Mutating a minibinder against ribosomal protein bL17

An arginine stood out on the target's helical surface, ringed by acidic side chains from the binder and with a leucine resting against it. It belonged to large ribosomal subunit protein bL17 from Bacillota, and the binder was a 64-residue minibinder with three helices. All structures and binding outcomes described here were computed, and none was measured.

Target sequence: MGYRKLQRTKSQRKALLRDLTTNLILNGKIQTTEARAKEVRRQAEKMITLGKRGDLAARRLAATYLRDVEDENKIKNATNAEDIVEQKAVKTLFSDVAPRFKSRNGGYTRIYKLGQRRGDAAPMALLEFVD

Starting binder sequence: DEEIYEELESMASDLASEVKEAGEELDEEEIEEIGDNLMEYMDYFDDNDIDTDYLLDLIEELLQ

Co-folded model of the target and the binder:
Amino acid sequence: MGYRKLQRTKSQRKALLRDLTTNLILNGKIQTTEARAKEVRRQAEKMITLGKRGDLAARRLAATYLRDVEDENKIKNATNAEDIVEQKAVKTLFSDVAPRFKSRNGGYTRIYKLGQRRGDAAPMALLEFVD
Amino acid sequence: DEEIYEELESMASDLASEVKEAGEELDEEEIEEIGDNLMEYMDYFDDNDIDTDYLLDLIEELLQ
């Protein structure tokens, strides 16, 4: 009896990349599969392009892609709407990350291979911003 | 070629229009689709060897 293996939908894949890119910006590094690290690199470089411009339009565009980290910390931060008024990732991109790369055109990240799969896991890697 | 620049300007206009709508009646999923489109448009400019700052300049002008 045939069954059809479902491929990851466009929506699910895009959501994963958005989350990983957001986490990279917030934390400066992420650990994921090697294939995903390469894709996140492409998205992060586009975000840095926006951050290097620094204008309002670039912030509005970045805000459509980056998301608030739902919660590495599930803090009961729903006390005030003001605690989430600014997208933390957008602020971090424009204030902390992009200024580091004002004089550089590309090569903003580095991928380190972390080694062996366990069971059926794909090769893992660490993606981080360069100095 | 003048035709490719017309396509690029149309893409910038479409994206700027979507960004203007984002603050009014769009939900989070619709806003995230705008961000995904931005990523694809920037790839398109790169693939045609056109500076993505040109796209971003056009959008900035339209959003003023």

That arginine, target R53, formed salt bridges with D53, D57 and E60 on binder helix 3, and the leucine was binder L56. Along binder helix 2, E32, D36, E40 and D43 paired with a basic stretch made of target K14, R18, R42 and K46. Between these charged regions, binder L38, M39, M42 and I59 lay against a more hydrophobic surface around target M47, T49 and L61. Each mutant was built on the best design so far, called the current lead, and compared with it.

1. E25N, D46E and I50V together were predicted to be advantageous. None of these binder positions, 25 and 50 in loops and 46 in helix 2, held a stable contact with the target before or after. Elsewhere, binder M39 lost a backbone hydrogen bond to target K46. The contacts did not explain the gain, and no single mutation could be credited. All three were carried forward in the current lead.

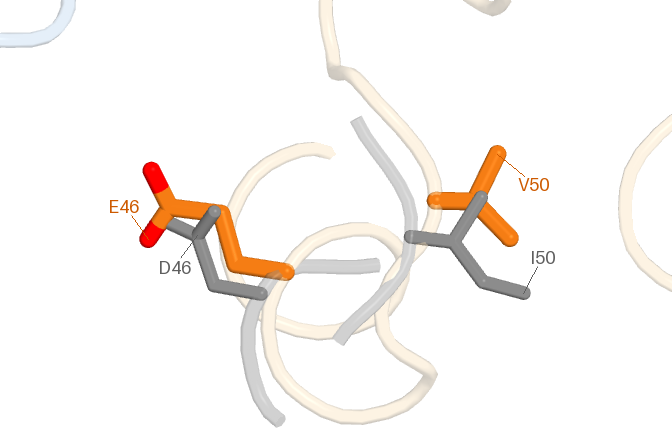
The D46E and I50V sites, with old side chains in gray and new ones in orange; target residues, blue in close-ups, were too distant to draw here. Each close-up shows one of several predicted models, with close polar atoms joined by dashes; only those that persist from model to model count as bonds in the text.

2. The helix 1 mutation I4M was predicted to be tolerated, with no clear change. Neither the branched isoleucine nor the more flexible methionine engaged the target, so this hydrophobic exchange probably left the interface alone. It was not kept.

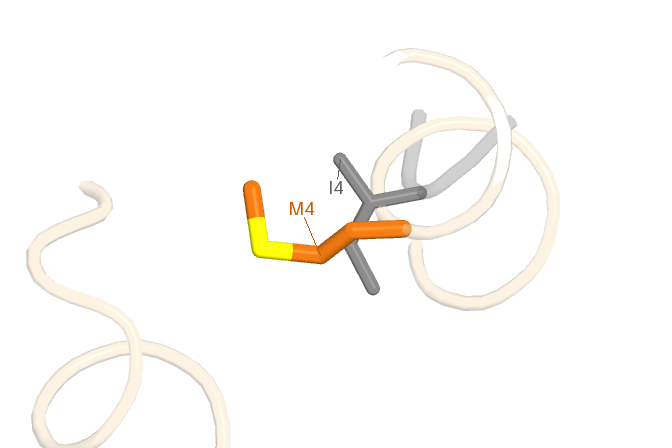
The I4M site, with no target residue near enough to draw.

3. Combining D43Y with L63V was predicted to be severely damaging. In helix 2, D43 had formed salt bridges with target R42 and K46, whereas tyrosine leaned on R42 and hydrogen-bonded to target Q43. In helix 3, the shorter valine gave up leucine's packing against target A57 and only grazed target R60. The binder shifted, bringing its L15 and V19 against target L61 and its E46 to target R42, but breaking its E32 salt bridge to target R18. Lost charge pairing and lost reach may both have contributed.

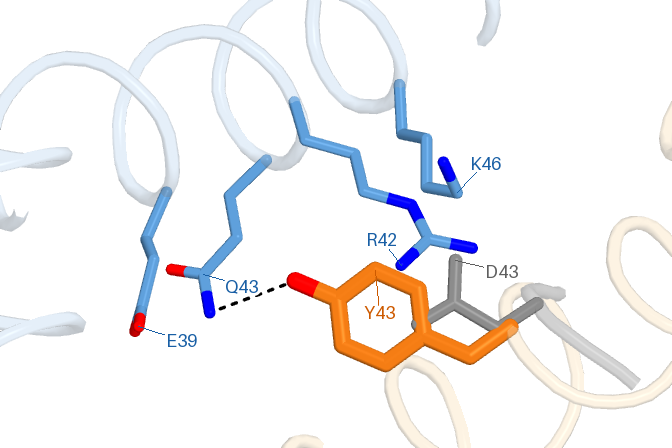
D43Y with target E39, R42, Q43 and K46.

4. L38W, in the middle of helix 2, was predicted to be highly damaging. Leucine had rested on target L61. Tryptophan also reached target M47 and L50, and hydrogen-bonded to target T64 and the L61 backbone. However, the binder moved, and despite some new contacts it lost the links from its E32, G35 and M42 to target R18, T64 and T49, respectively a salt bridge, a backbone hydrogen bond and a packing contact. The large ring seemed to win local contacts at the expense of the overall fit.

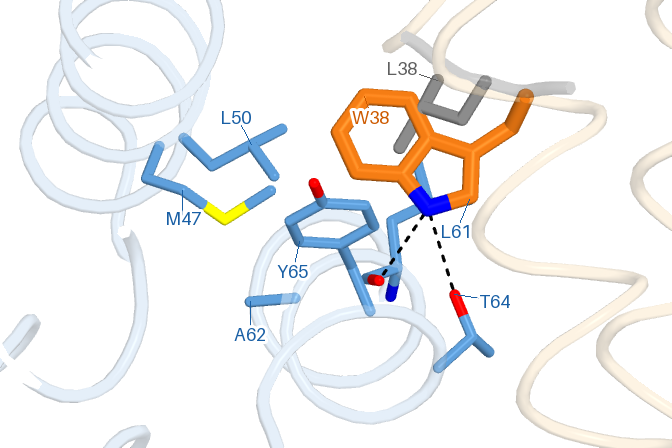
L38W among target M47, L50, L61, A62, T64 and Y65.

5. In helix 3, L56W was predicted to be very damaging. Leucine had fitted against target L50 and R53, but the tryptophan mutant could not be placed reliably on the target, so its contacts were unknown. A plausible inference was that the indole ring needed more room than this spot offered.

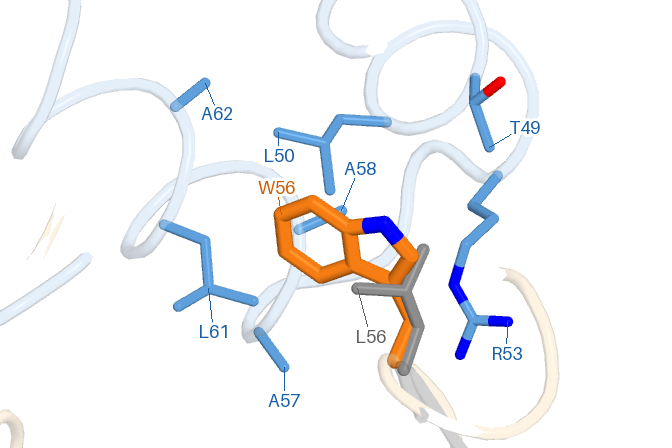
L56W laid onto the current lead's pose, near target T49, L50, R53, A57 and L61.

6. The mutant carrying G35A and E40R, both in helix 2, was predicted to suffer severe damage. G35 had made a backbone hydrogen bond to target T64, and E40 a salt bridge to target K14. No trustworthy binding arrangement emerged afterward. An added methyl group could have obstructed the close approach that glycine allows, and arginine could have repelled the lysine, but the two effects were not separated.

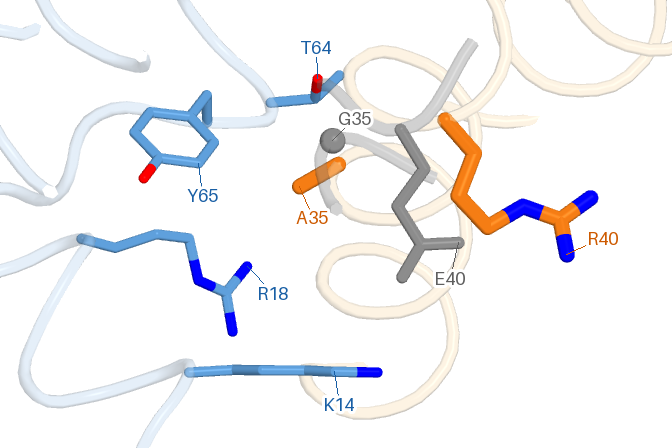
G35A and E40R with target K14, R18, T64 and Y65.

7. Introducing E32W and M39W into helix 2 was predicted to be strongly damaging. In the current lead, E32 paired with target R18, R67 and K74, while M39 nestled among target Q43, K46, M47 and Y65. The mutant's position on the target was uncertain. Removing the negative charge, replacing a pliable methionine with a rigid ring, or both might have been responsible.

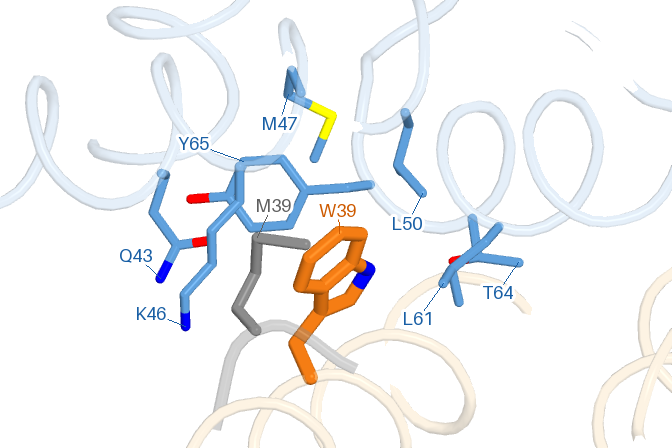
M39W with target residues including Q43, K46, M47 and Y65.

8. E28V with L56F was predicted to be damaging. In helix 2, E28 had sat against the like-charged target D71, and valine instead touched target I75 and K76. Phenylalanine at binder position 56 kept leucine's contacts with target L50 and R53 and added target L61. Both changes looked reasonable, so the contacts did not account for the loss. A poor fit for aromatic rings at 56 would agree with L56W, although E28V could also have played a part.

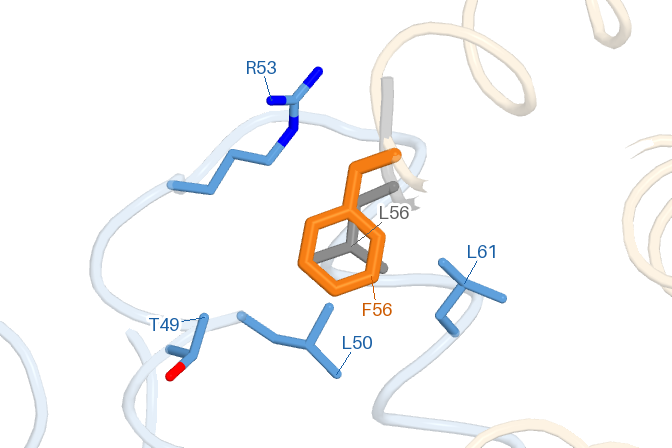
L56F beside target T49, L50, R53 and L61.

9. G23D, in helix 1, was predicted to be tolerated, leaving the design about level. Glycine had only brushed target T79, whereas aspartate formed a salt bridge with target R60. An exposed ion pair may gain little, because both charges must give up some of their contact with water. The current lead was unchanged.

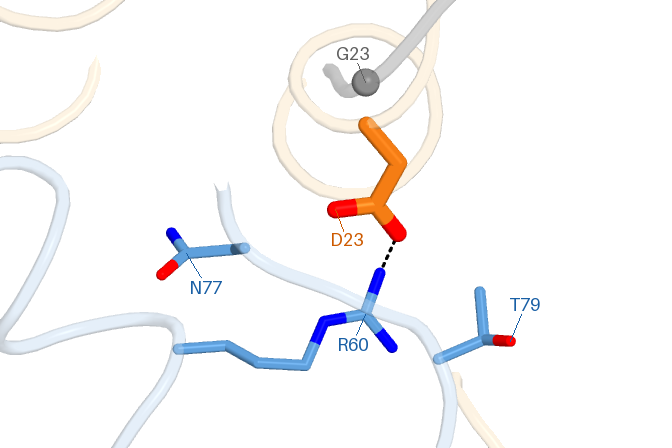
G23D with target R60, N77 and T79.

10. Together, L38D, D53K and E60K were predicted to be severely damaging. Binder L38 had covered target L61, and binder D53 and E60 had both paired with target R53. The mutant had no dependable placement. It put a charge at a hydrophobic position and lysines where an arginine had been the partner, any of which could have hurt. Removing the like-charge encounter between binder E60 and target D55 evidently did not compensate.

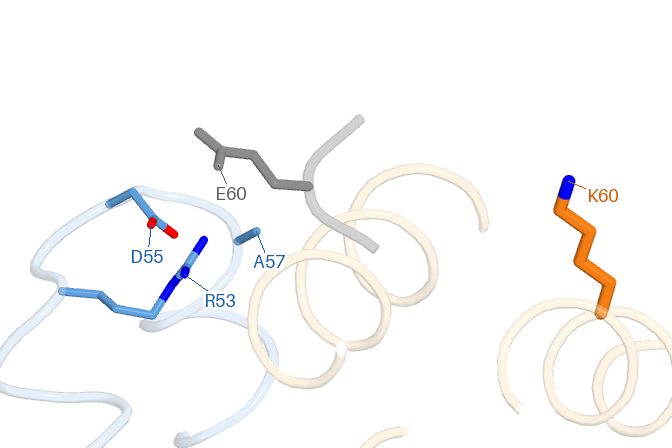
E60K laid onto the current lead's pose, with target R53, D55 and A57.

11. For D43Y paired with D57I, the predicted effect was highly damaging. Binder D43 had bridged to target R42 and K46, and binder D57 to target R53. Neither replacement carried a charge, and the complex could not be modelled with confidence. Both mutants containing D43Y had fared badly, which suggested a need for the acid, although each carried a second mutation.

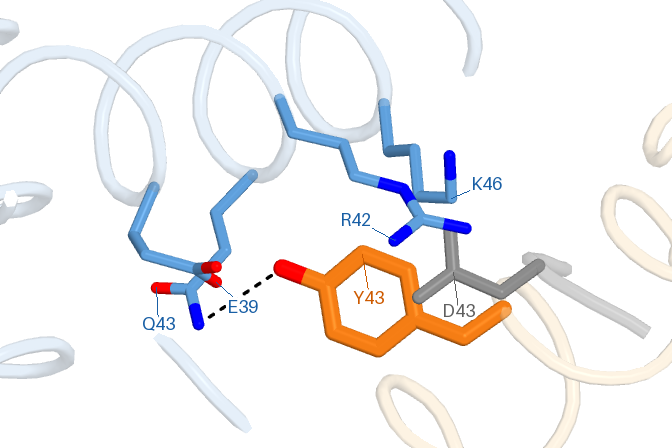
D43Y near target E39, R42, Q43 and K46.

12. The single mutation L38N was predicted to be very damaging. Asparagine still touched target L61 and added a hydrogen bond to target T64, but the binder settled differently. Its G35 lost the backbone hydrogen bond to T64, its I59 left L61, and its M42 moved from target T49 to L50. Since asparagine is close to leucine in size but polar, this result and L38W suggested that position 38 needed both moderate bulk and a nonpolar surface.

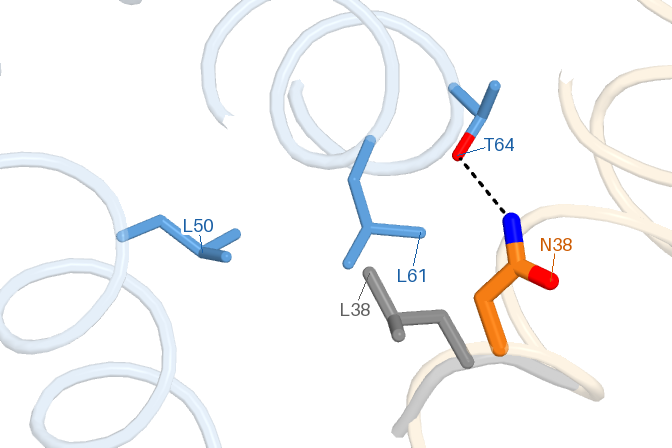
L38N with target L50, L61 and T64.

13. Near the end of helix 3, L63D was predicted to be damaging. Leucine's packing against target A57 gave way to a salt bridge with target R60, while binder E32 lost its salt bridge to target R18. Even on this basic target, a new ion pair apparently could not replace a well-placed hydrophobic contact.

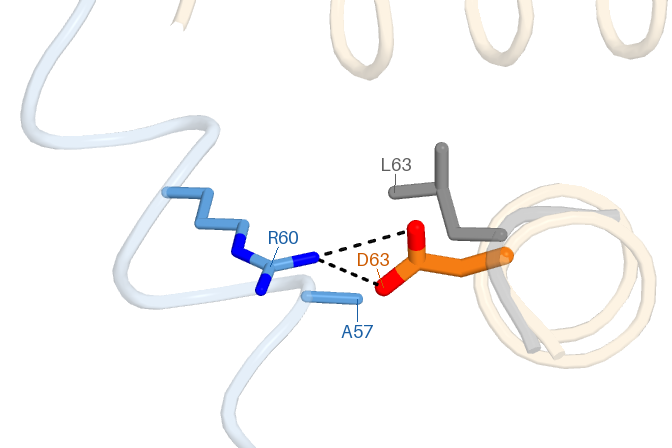
L63D with target A57 and R60.

14. G23D combined with F45L was predicted to be advantageous. Aspartate again replaced a glancing contact at target T79 with a salt bridge to target R60. Position 45, in helix 2, had no lasting target contact as either phenylalanine or leucine. The binder shifted, and its E46 gained a salt bridge to target K46. Because G23D alone had been neutral, F45L seemed to matter, by itself or in combination, perhaps by altering how the binder's helices packed. This mutant became the current lead.

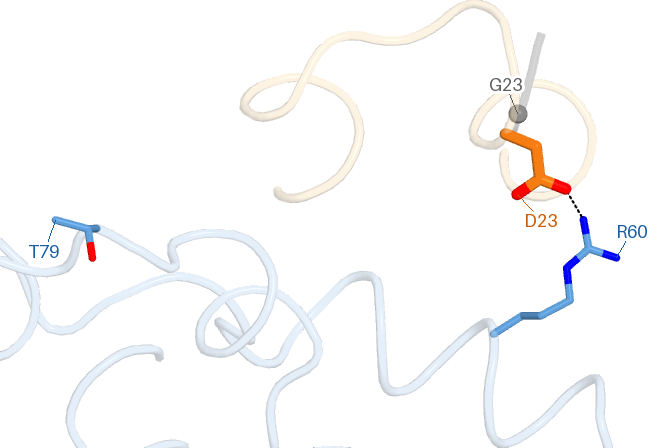
G23D beside target R60 and T79.

15. The helix 1 mutation L8I was predicted to be advantageous. Neither residue made a persistent target contact, and the salt bridge from binder E46 to target K46 disappeared. The contacts therefore offered no explanation, though a change in packing within the binder was possible. L8I joined the current lead.

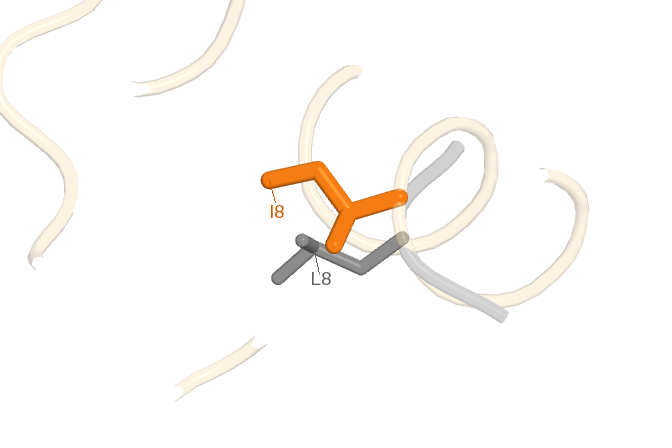
The L8I site, with no target residue close enough to draw.

16. As a set, S13A, D27S and E40D were predicted to be damaging. Binder positions 13, in helix 1, and 27, in a loop, had no stable target contact in either form. Aspartate at 40 kept the salt bridge to target K14, and binder D47 gained one to target R42. The loss was not evident from these contacts. Aspartate's shorter reach and weaker helix preference, or a change in the loop, might have mattered.

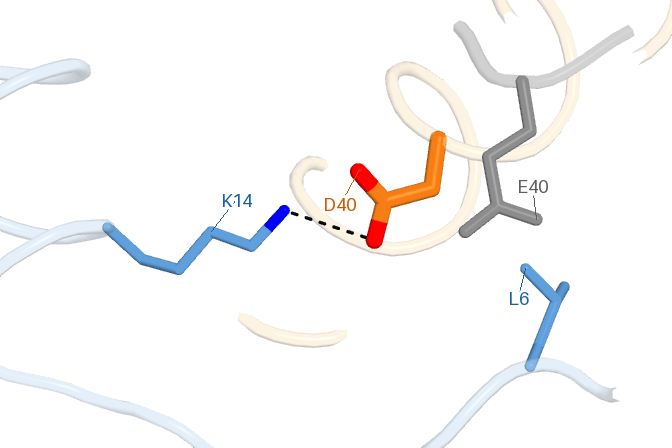
E40D with target L6 and K14.

17. The combination of E46N, L56M and D57F was predicted to be damaging. Binder position 46 only skimmed target K46 before and after. Methionine at 56 retained the packing against target L50 and R53 and reached target L61, but lost the backbone hydrogen bond to R53. Phenylalanine at 57 reduced a salt bridge with R53 to a faint contact. Binder M39 and M42 also adjusted their contacts. A looser hold on the arginine was a plausible cause, though no mutation was isolated, and none was kept.

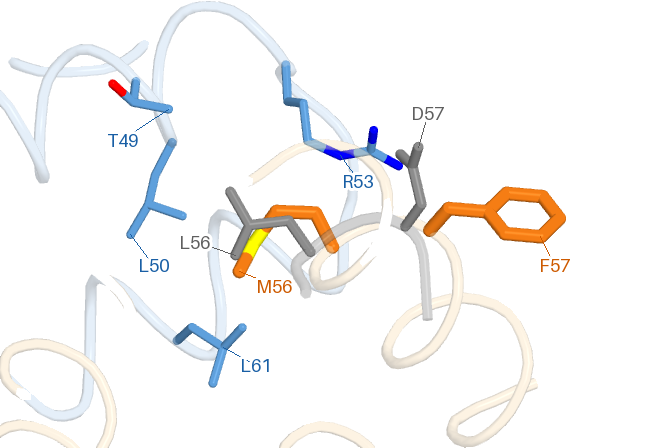
L56M and D57F with target T49, L50, R53 and L61.

The best design overall was mutant 15, which carried L8I, G23D, E25N, F45L, D46E and I50V. Together these mutations were predicted to be strongly advantageous over the starting binder, and the interface was modelled with confidence.

Final binder sequence: DEEIYEEIESMASDLASEVKEADENLDEEEIEEIGDNLMEYMDYLEDNDVDTDYLLDLIEELLQ

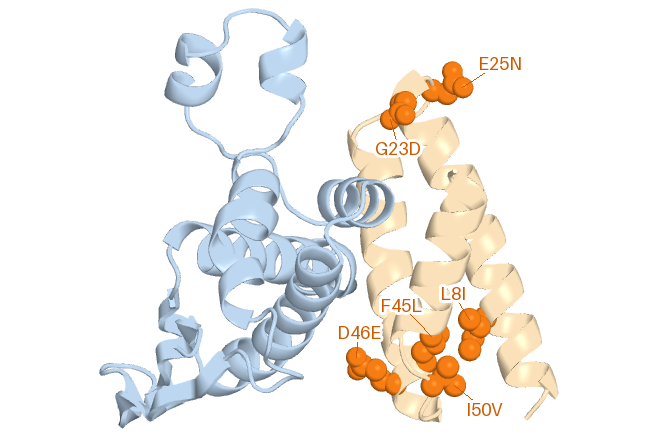
The whole final complex, with the target in pale blue, the binder in pale orange and the side chains that differ from the start as orange spheres.

The predictions favored a binder with a closely fitted, nonaromatic hydrophobic center. The clearest cases were leucine at binder position 38, against target L61, at 56, against target L50 and R53, and at 63, against target A57. The best design also kept a flexible M39 beside target M47 and Y65, and a small G35 next to target T64, although these were changed only in combinations.

Around that center, the predictions favored acids facing the target's basic residues: binder E32 and D36 at target R18, E40 at target K14, D43 at target R42 and K46, and D53, D57 and E60 at target R53. Support for these came from the modelled contacts and from combined mutations, so their individual worth remained uncertain. Binder D23 added a pairing with target R60 but was neutral alone.

The changes to avoid, by these predictions, were aromatic bulk in the center, polar replacements for the contacting leucines, and removal or reversal of the paired acids. Every advantageous mutant preserved the original interface side chains and included a conservative mutation at a position without a stable target contact, so such positions were worth exploring even when the contacts could not explain the benefit.